# Editing a nanobody against a bacterial flavodoxin-like protein

The target was a flavodoxin-like domain-containing protein from bacteria.

Target sequence: MAKQILIVYFTWSGNTCKIANLIHKEIGGTIFEIQPEVPYPNSYNATVEQAKKEIQAGYKPPLKTKIDHIESYDIIFVGSPNWWSTIAPPVATFLSEYDLSGKTIVPFCTHGGGGKGRMIRDIVKLCPKSTILEEFVIYGSGAGDAQANVSQWLLKIGITQLKR

Starting nanobody, numbered sequentially along the chain: QVQLQESGGGLVQPGGSLRLSCAASGDISSLISVGWYRQSPGKQRELVATISDSGGAYHVYSVKGRFTISRENAKNAWYLQMNSLKPEDTGVYYCHALSFDGRRSWGQGTQVTVSS

Predicted structure:
Amino acid sequence: MAKQILIVYFTWSGNTCKIANLIHKEIGGTIFEIQPEVPYPNSYNATVEQAKKEIQAGYKPPLKTKIDHIESYDIIFVGSPNWWSTIAPPVATFLSEYDLSGKTIVPFCTHGGGGKGRMIRDIVKLCPKSTILEEFVIYGSGAGDAQANVSQWLLKIGITQLKR
Amino acid sequence: QVQLQESGGGLVQPGGSLRLSCAASGDISSLISVGWYRQSPGKQRELVATISDSGGAYHVYSVKGRFTISRENAKNAWYLQMNSLKPEDTGVYYCHALSFDGRRSWGQGTQVTVSS
Repeated sequence: MAKQILIVYFTWSGNTCKIANLIHKEIGGTIFEIQPEVPYPNSYNATVEQAKKEIQAGYKPPLKTKIDHIESYDIIFVGSPNWWSTIAPPVATFLSEYDLSGKTIVPFCTHGGGGKGRMIRDIVKLCPKSTILEEFVIYGSGAGDAQANVSQWLLKIGITQLKR
Repeated sequence: QVQLQESGGGLVQPGGSLRLSCAASGDISSLISVGWYRQSPGKQRELVATISDSGGAYHVYSVKGRFTISRENAKNAWYLQMNSLKPEDTGVYYCHALSFDGRRSWGQGTQVTVSS
């Protein structure tokens, strides 16, 4: 049976959205944007400060919509920008809100220079009964090389084009 | 600190079988996911199979139905049963582990050569 793929991501500046779309273009599946019920501010500085407070407090903002039938997916790509060395709070909400036991989690991270930080550690803590494959990490939106980098990563982790 | 040691590689004919073993030592209580990668000549290191602490296994398409990953938690070991071997399975096989703190550990590699 063909593997059922879900691609979920949170994006503020669009970088993580671009990478999610490149993954979707290559392997298909269902793509879903994680959106907090109360959006982050438009201001960069305001968003940075709100994110700092939320992450320090362990706050998990409520999400705008839920995914129906999460149990039907086998492989779940989870995308986040690096915010204060970890996943953005709406991504933490998503990972806490569903039973992901037995699922394969495939992390991807966009960053402005801090790499992945402690993203994997925090995902492991939120998904202790999931299989976690090797993450994709890219600076910004990856400029002109992004598709090639995504393709090499998907090949490395054994996720070739999975037609539906 | 975790140390991983592979064994079981060798030269085998097409259609043959091998069983790779990985033994873990050191701070093994931190391992949550373990597996196997391989590096074929001229290629990057690629995932073959992985198995989580809860027993969920993932095999890449090229080996599905021929290779089976298994894990013996009591022995801190995991295995790759490789059946119906093909020349394209030739490469260095590395055992791999993901620790609770997000670190990934690698073995030294064991050579598998499938040739007439």

Every structure and outcome here reflects how a predictive model saw the interface, and none was measured in a laboratory.

## 1. Gly56 to His and Arg104 to Leu

The first candidate changed the binder's Gly56 to His in CDR2 and Arg104 to Leu in CDR3. Its predicted effect was negative relative to the parent, meaning the best design so far, which here was the starting nanobody.

Gly56 had only grazed the target's Thr131. Arg104 had done much more, forming a salt bridge with the target's Glu135, packing against Glu134 and hydrogen bonding to the backbone of Leu133. Leucine can supply neither the charge nor the side-chain hydrogen bond, a plausible cost. However, the candidate could not be placed reliably on the target, and the two edits could not be judged separately. Neither was kept.

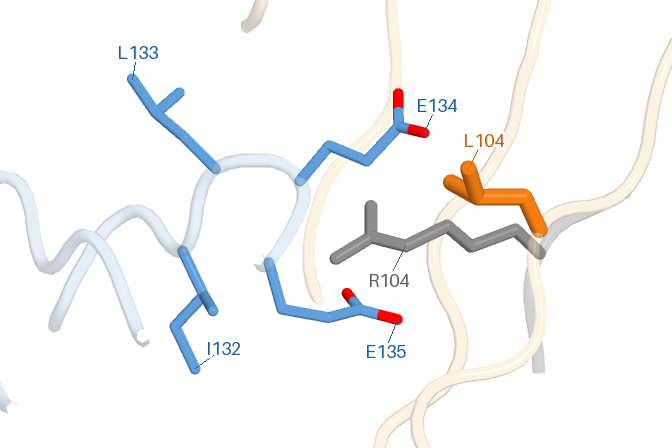
The binder's Arg104 to Leu edit is laid onto the parent's pose near target residues Ile132 to Glu135, with the old side chain gray, the new one orange and the target's residues blue. The close-ups each come from a single predicted structure, whose polar contacts are dashed; the text follows the consensus of the predictions, so the two can differ.

## 2. Tyr58 to Glu

Changing the binder's Tyr58 to Glu, in CDR2, was predicted to weaken binding, and the parent stayed.

The tyrosine had rested against the target's Leu133 and made a hydrogen bond to the backbone of Gly158. With glutamate, no dependable pose emerged. A likely reading is that a charged carboxylate, which prefers water, was a poor substitute for a ring lying on a hydrophobic side chain.

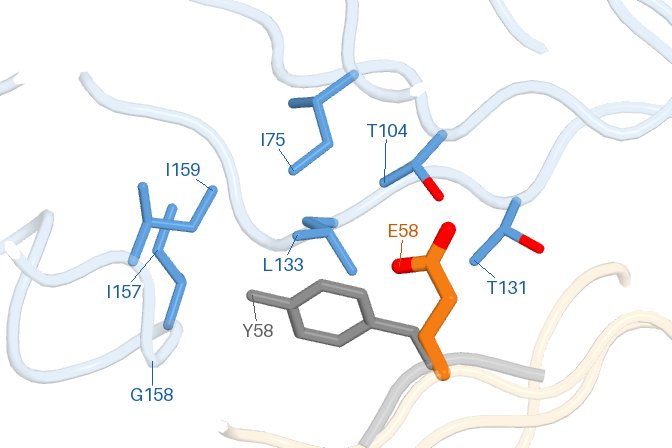
Tyr58 to Glu in the binder is overlaid on the parent's pose, beside the target's Ile75, Thr104, Leu133 and Gly158.

## 3. Arg104 to Thr

The calculation disfavored the binder's Arg104 to Thr edit, which was dropped.

This time position 104 changed alone, and the binding mode again became uncertain. Threonine is polar, but it is short and neutral. It probably could neither reach the target's Leu133 backbone nor replace the salt bridge to Glu135, suggesting that arginine's length and charge were useful here.

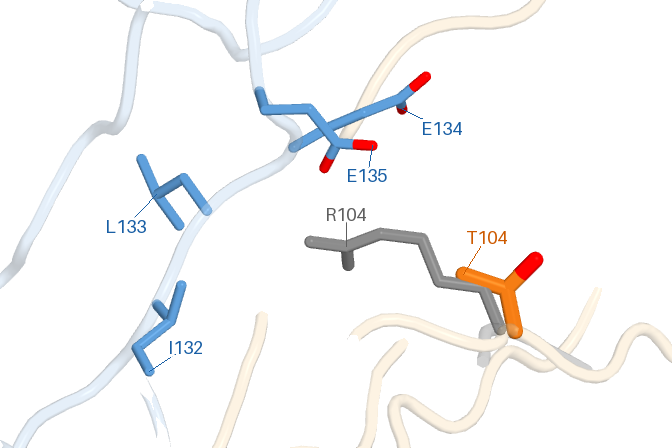
The binder's Arg104 to Thr edit is superimposed on the parent's pose, with the target's Leu133, Glu134 and Glu135.

## 4. Tyr58 to Ser

A candidate carrying Tyr58 to Ser in the binder was inferior by the score and was set aside.

Its position on the target was left unresolved. Serine retains a hydroxyl, but holds it close to the main chain and has no ring to cover the target's Leu133. Since both a charged and a small neutral replacement had fared worse, the common problem appeared to be loss of the large aromatic surface.

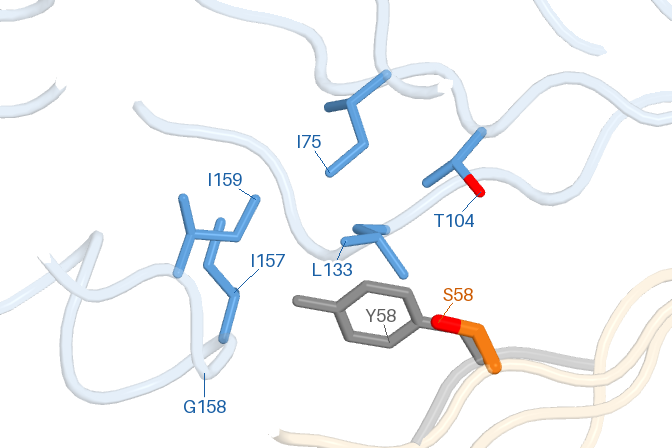
Tyr58 to Ser in the binder is placed on the parent's pose among the target's Ile75, Thr104, Leu133 and Ile159.

## 5. Leu98 to Asp

For the binder's Leu98 to Asp edit in CDR3, the predicted effect was negative. The starting design remained the parent.

Leu98 had packed against the target's Ile132, a pairing of two nonpolar side chains. The aspartate candidate had no trustworthy pose. Presumably it gave up that packing and would have had to shed water from a charged group to occupy the same place.

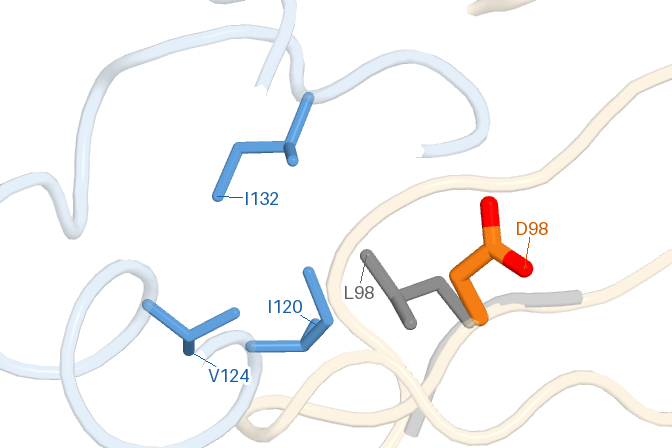
The binder's Leu98 to Asp edit is set on the parent's pose near the target's Ile120, Val124 and Ile132.

## 6. Asp53 to Ser and Tyr58 to Phe

Two edits in the binder's CDR2, Asp53 to Ser and Tyr58 to Phe, were together predicted to strengthen binding greatly. This candidate became the parent.

Asp53 had lacked a consistent partner, whereas Ser53 hydrogen bonded to the backbone of the target's Pro128. Phe58 gave up the hydrogen bond to the target's Gly158 but kept the contact with Leu133, and it also packed against Ile75, Thr104, Ile159 and Leu162. Elsewhere, the binder's Ile32 gained packing with the target's Pro128, and the binder's Thr50 with the target's Thr131.

Without a hydroxyl to satisfy, the ring may have settled more fully into this largely hydrophobic patch. The serine also made a new contact, though, so the gain belonged to the pair.

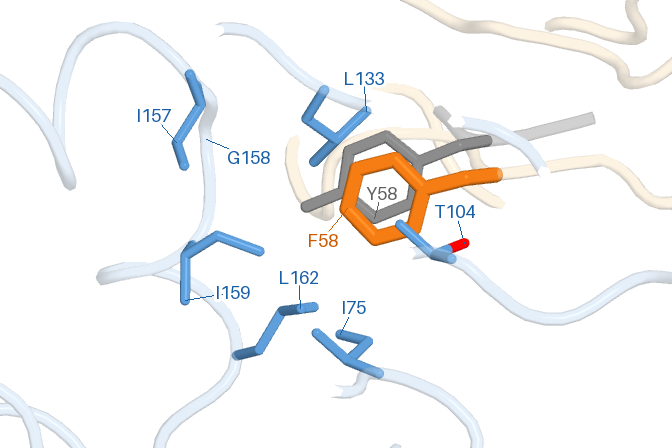
The binder's Tyr58 to Phe edit appears with the target's Ile75, Thr104, Leu133, Ile159 and Leu162.

## 7. Asp101 to Gly

Asp101 to Gly, in the binder's CDR3, was disfavored by the calculation and was not retained.

The aspartate had made only glancing contact with the target's Arg121, and the glycine just brushed Arg121 and Val124. The clearer change was next door, where the binder's Phe100 stopped packing on the target's Val124. Glycine may have loosened the loop, or removed a mild attraction to the positive Arg121.

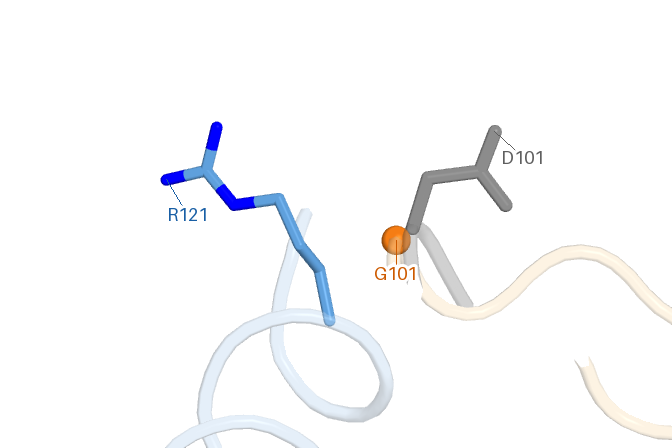
Asp101 to Gly in the binder is shown beside the target's Arg121.

## 8. Ser52 to Tyr and Phe100 to Leu

This candidate combined the binder's Ser52 to Tyr in CDR2 with Phe100 to Leu in CDR3. It was far inferior by the score, and both edits were discarded.

Ser52 had sat against the target's Ser130, with a backbone hydrogen bond to Thr131. Phe100 had packed on the target's Val124 and Lys125. No reliable arrangement was found after the edits. Tyrosine might have crowded a close approach between the chains, and leucine might have covered less of the target, but their shares of the loss were unknown.

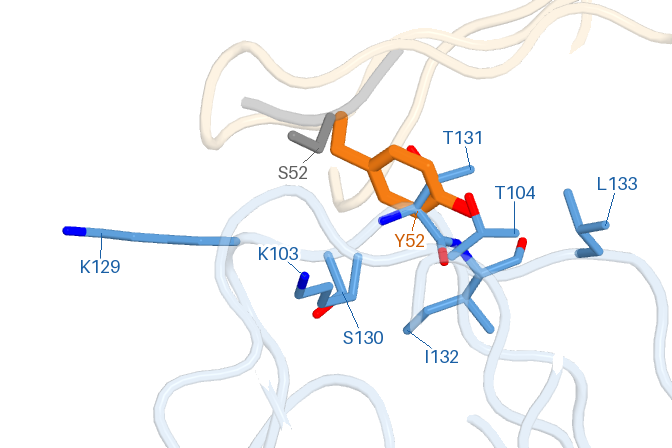
The binder's Ser52 to Tyr edit is laid over the parent's pose, alongside the target's Lys129, Ser130, Thr131 and Ile132.

## 9. Ser53 to Trp

The binder's Ser53 to Trp edit had a strongly negative predicted effect, so serine stayed.

Ser53 had hydrogen bonded to the backbone of the target's Pro128, while the tryptophan candidate could not be positioned with confidence. A small hydroxyl group can approach a backbone closely, and the bulky indole probably could not fill that role.

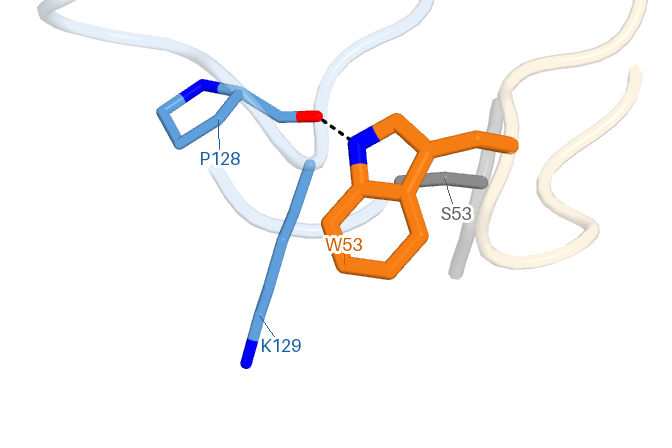
Ser53 to Trp in the binder is drawn with the target's Pro128 and Lys129.

## 10. Ser53 to Asp and Arg104 to His

Changing the binder's Ser53 to Asp, its original residue, along with Arg104 to His was predicted to weaken binding sharply. The parent was unchanged.

Asp53 again had no stable partner, so the bond to the target's Pro128 disappeared. His104 packed on the target's Glu134 and hydrogen bonded to Glu135, but arginine's salt bridge and its bond to the Leu133 backbone were gone. Histidine is shorter and usually neutral, which could explain the difference.

The binder's Ile32, Thr50 and Phe58 also lost packing with the target's Pro128, Thr131 and Ile159, respectively, although the binder's Gly102 gained a backbone hydrogen bond to the target's Lys116. Either edit, or both, could have caused the decline.

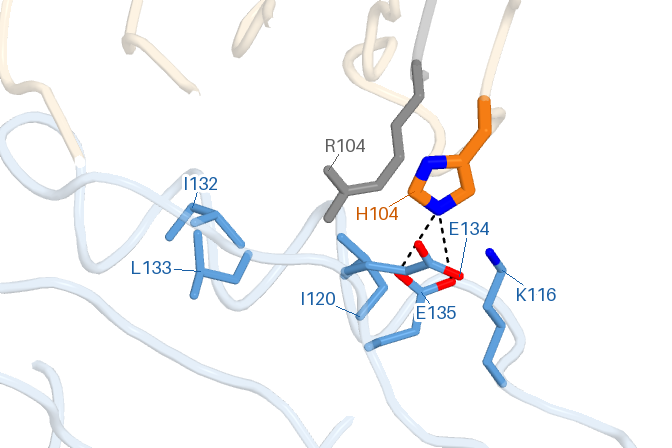
The binder's Arg104 to His edit is pictured with the target's Lys116, Leu133, Glu134 and Glu135.

## 11. Ala57 to Thr

The calculation favored Ala57 to Thr in the binder's CDR2, and this candidate became the parent.

Alanine had made no persistent contact, and threonine only skimmed the target's Thr131. The binder's framework residue Tyr37 regained a hydrogen bond to the target's Glu134 that the starting design had shown. Meanwhile, the binder's Ile32 and Thr50 lost their packing on the target's Pro128 and Thr131. These mixed changes did not clearly explain the gain. Threonine's preference for an extended backbone may have helped support the neighboring Phe58.

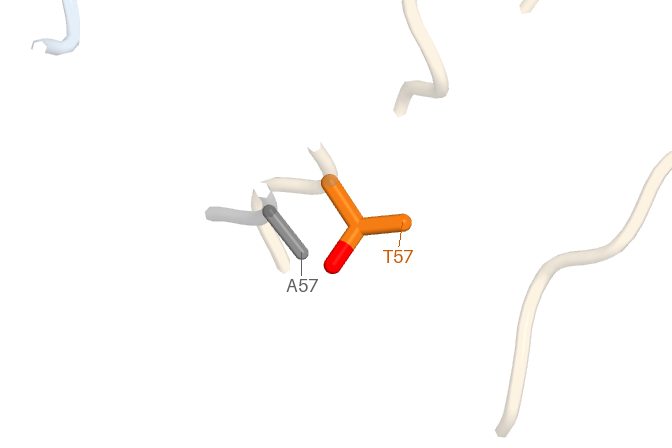
Ala57 to Thr in the binder is shown with no target residue close enough to be drawn.

## 12. Ser99 to Leu

With Ser99 to Leu in the binder's CDR3, the candidate was superior by the score and replaced the parent.

Neither residue touched the target consistently, so the contacts offered no explanation. Position 99 lay between the binder's Leu98 and Phe100, and an indirect effect on that loop's shape was possible.

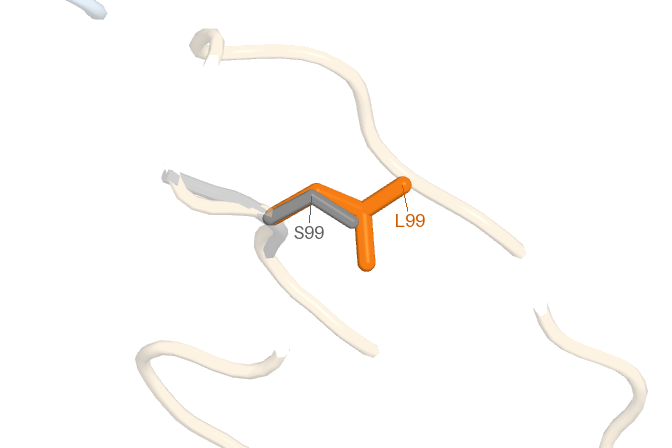
The binder's Ser99 to Leu edit is shown without target residues, as none lies near enough.

## 13. Ser54 to Asn

Ser54 to Asn, in the binder's CDR2, was heavily disfavored by the calculation and was not carried forward.

Serine had lightly touched the target's Pro128 and Lys129. Asparagine packed against Lys129 and hydrogen bonded to its backbone, while the binder's Tyr61 lost its packing on the target's Gln161. The local contacts therefore did not account for the result. Accommodating the larger side chain may have shifted the binder at a cost elsewhere.

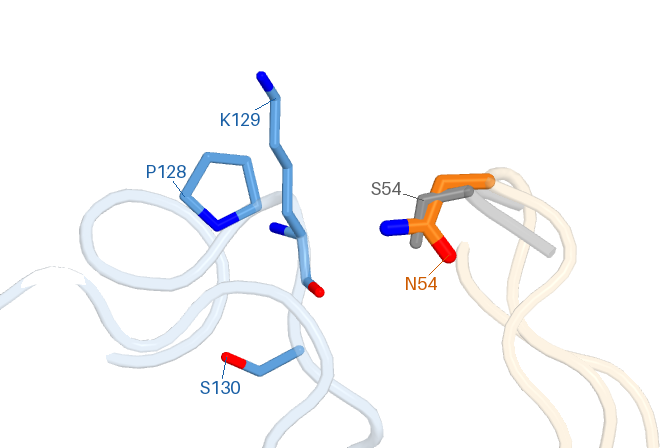
Ser54 to Asn in the binder is seen next to the target's Pro128, Lys129 and Ser130.

## 14. Ser54 to Gly and Arg104 to His

The predicted effect of pairing the binder's Ser54 to Gly with Arg104 to His was strongly negative. Neither edit was adopted.

In the parent, Ser54 lay at the edge of the target's Pro128 and Lys129, and Arg104 packed on the target's Glu134 and formed a salt bridge with Glu135. The candidate yielded no credible pose. Losing the positive charge fitted the earlier results at position 104, but added flexibility from Gly54 might also have contributed.

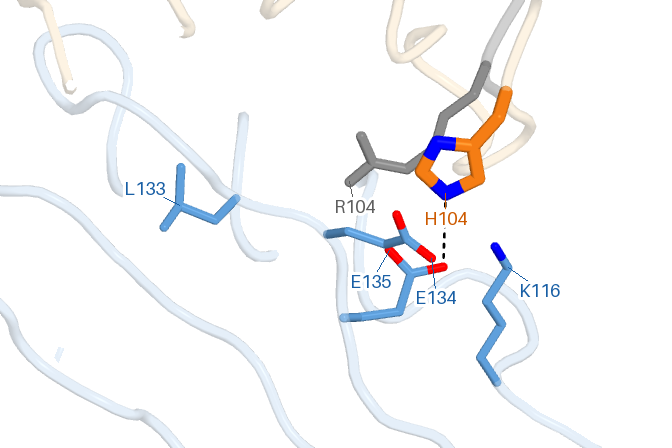
The binder's Arg104 to His edit is displayed near the target's Lys116, Leu133, Glu134 and Glu135.

## 15. Gly102 to Ala

Gly102 to Ala in the binder's CDR3 was predicted to weaken binding substantially, and glycine was retained.

Gly102 had been in faint contact with the target's Lys116, Ile120 and Arg121. Alanine packed on Ile120, and the binder's Gly56 gained a backbone hydrogen bond to the target's Thr131. These additions left the loss unexplained. Glycine can adopt backbone angles that are costly for other residues, and the loop may have depended on that freedom.

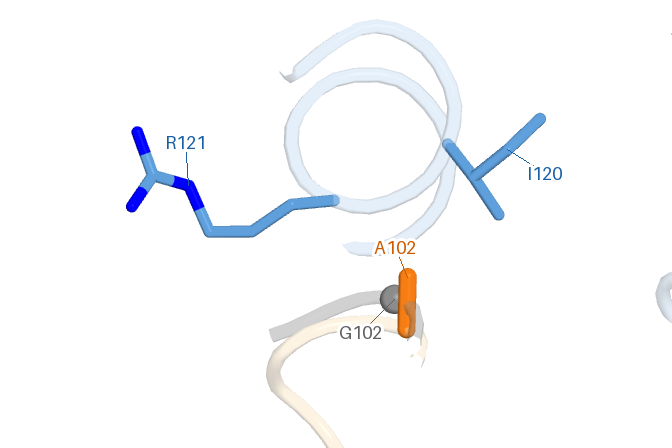
Gly102 to Ala in the binder is shown against the target's Ile120 and Arg121.

## 16. Ile32 to Tyr

The binder's Ile32 to Tyr edit, in CDR1, had a positive predicted effect and was kept.

Isoleucine had packed only on the target's Val124. Tyrosine preserved that contact, extended the packing to Pro128 and Ile132, and hydrogen bonded to the backbones of Cys127 and Ser130. The binder's Phe100 also recovered its packing on the target's Val124. The site seemed to suit both parts of tyrosine, offering nonpolar surface for the ring and exposed backbone for the hydroxyl.

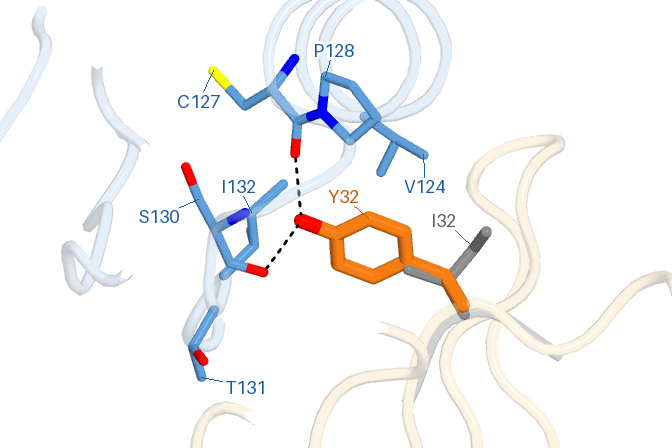
The binder's Ile32 to Tyr edit is surrounded by the target's Val124, Cys127, Pro128, Ser130 and Ile132.

## The resulting design

The best design overall carried Ile32 to Tyr, Asp53 to Ser, Ala57 to Thr, Tyr58 to Phe and Ser99 to Leu. It was far superior to the start by the score, and its interface was predicted with confidence.

Final sequence: QVQLQESGGGLVQPGGSLRLSCAASGDISSLYSVGWYRQSPGKQRELVATISSSGGTFHVYSVKGRFTISRENAKNAWYLQMNSLKPEDTGVYYCHALLFDGRRSWGQGTQVTVSS

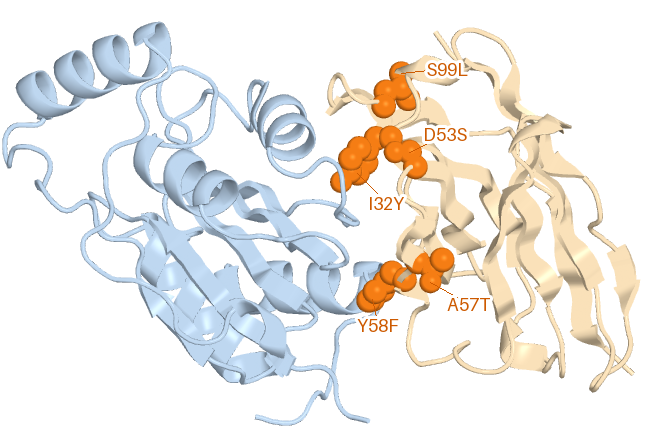
The whole final complex is shown with the target in pale blue, the binder in pale orange and the side chains that differ from the start as orange spheres.

## What this target wants from a binder

The predictions favored covering two nonpolar areas of the target. At Val124, Pro128 and Ile132, the binder used Tyr32, whose hydroxyl could also reach the target's backbone, together with hydrophobic Leu98 and Phe100. At the target's Thr104, Leu133 and Ile159, they favored an aromatic ring at binder position 58, with Phe in the best design.

They also favored the long, positive Arg104 opposite the target's Glu134 and Glu135, despite its closeness to the target's like-charged Lys116. The binder's framework contributed through residues that were never edited. Tyr37 hydrogen bonded to the target's Glu134, Gln44 and Leu47 engaged the target's helix from Gln152 to Ile157, and Val60 packed on the target's Gly158.

Within the binder's loops, the preferred design had small serines at 52, 53 and 54, Asp101 and Gly102. Thr57 and Leu99 helped for reasons that remained unclear.

The predictions argued against acidic residues at binder positions 58 and 98, a small residue at 58, shorter neutral replacements for Arg104, and extra bulk at 53, 54 or 102. At the last two positions, even edits that added contacts were predicted to weaken binding greatly.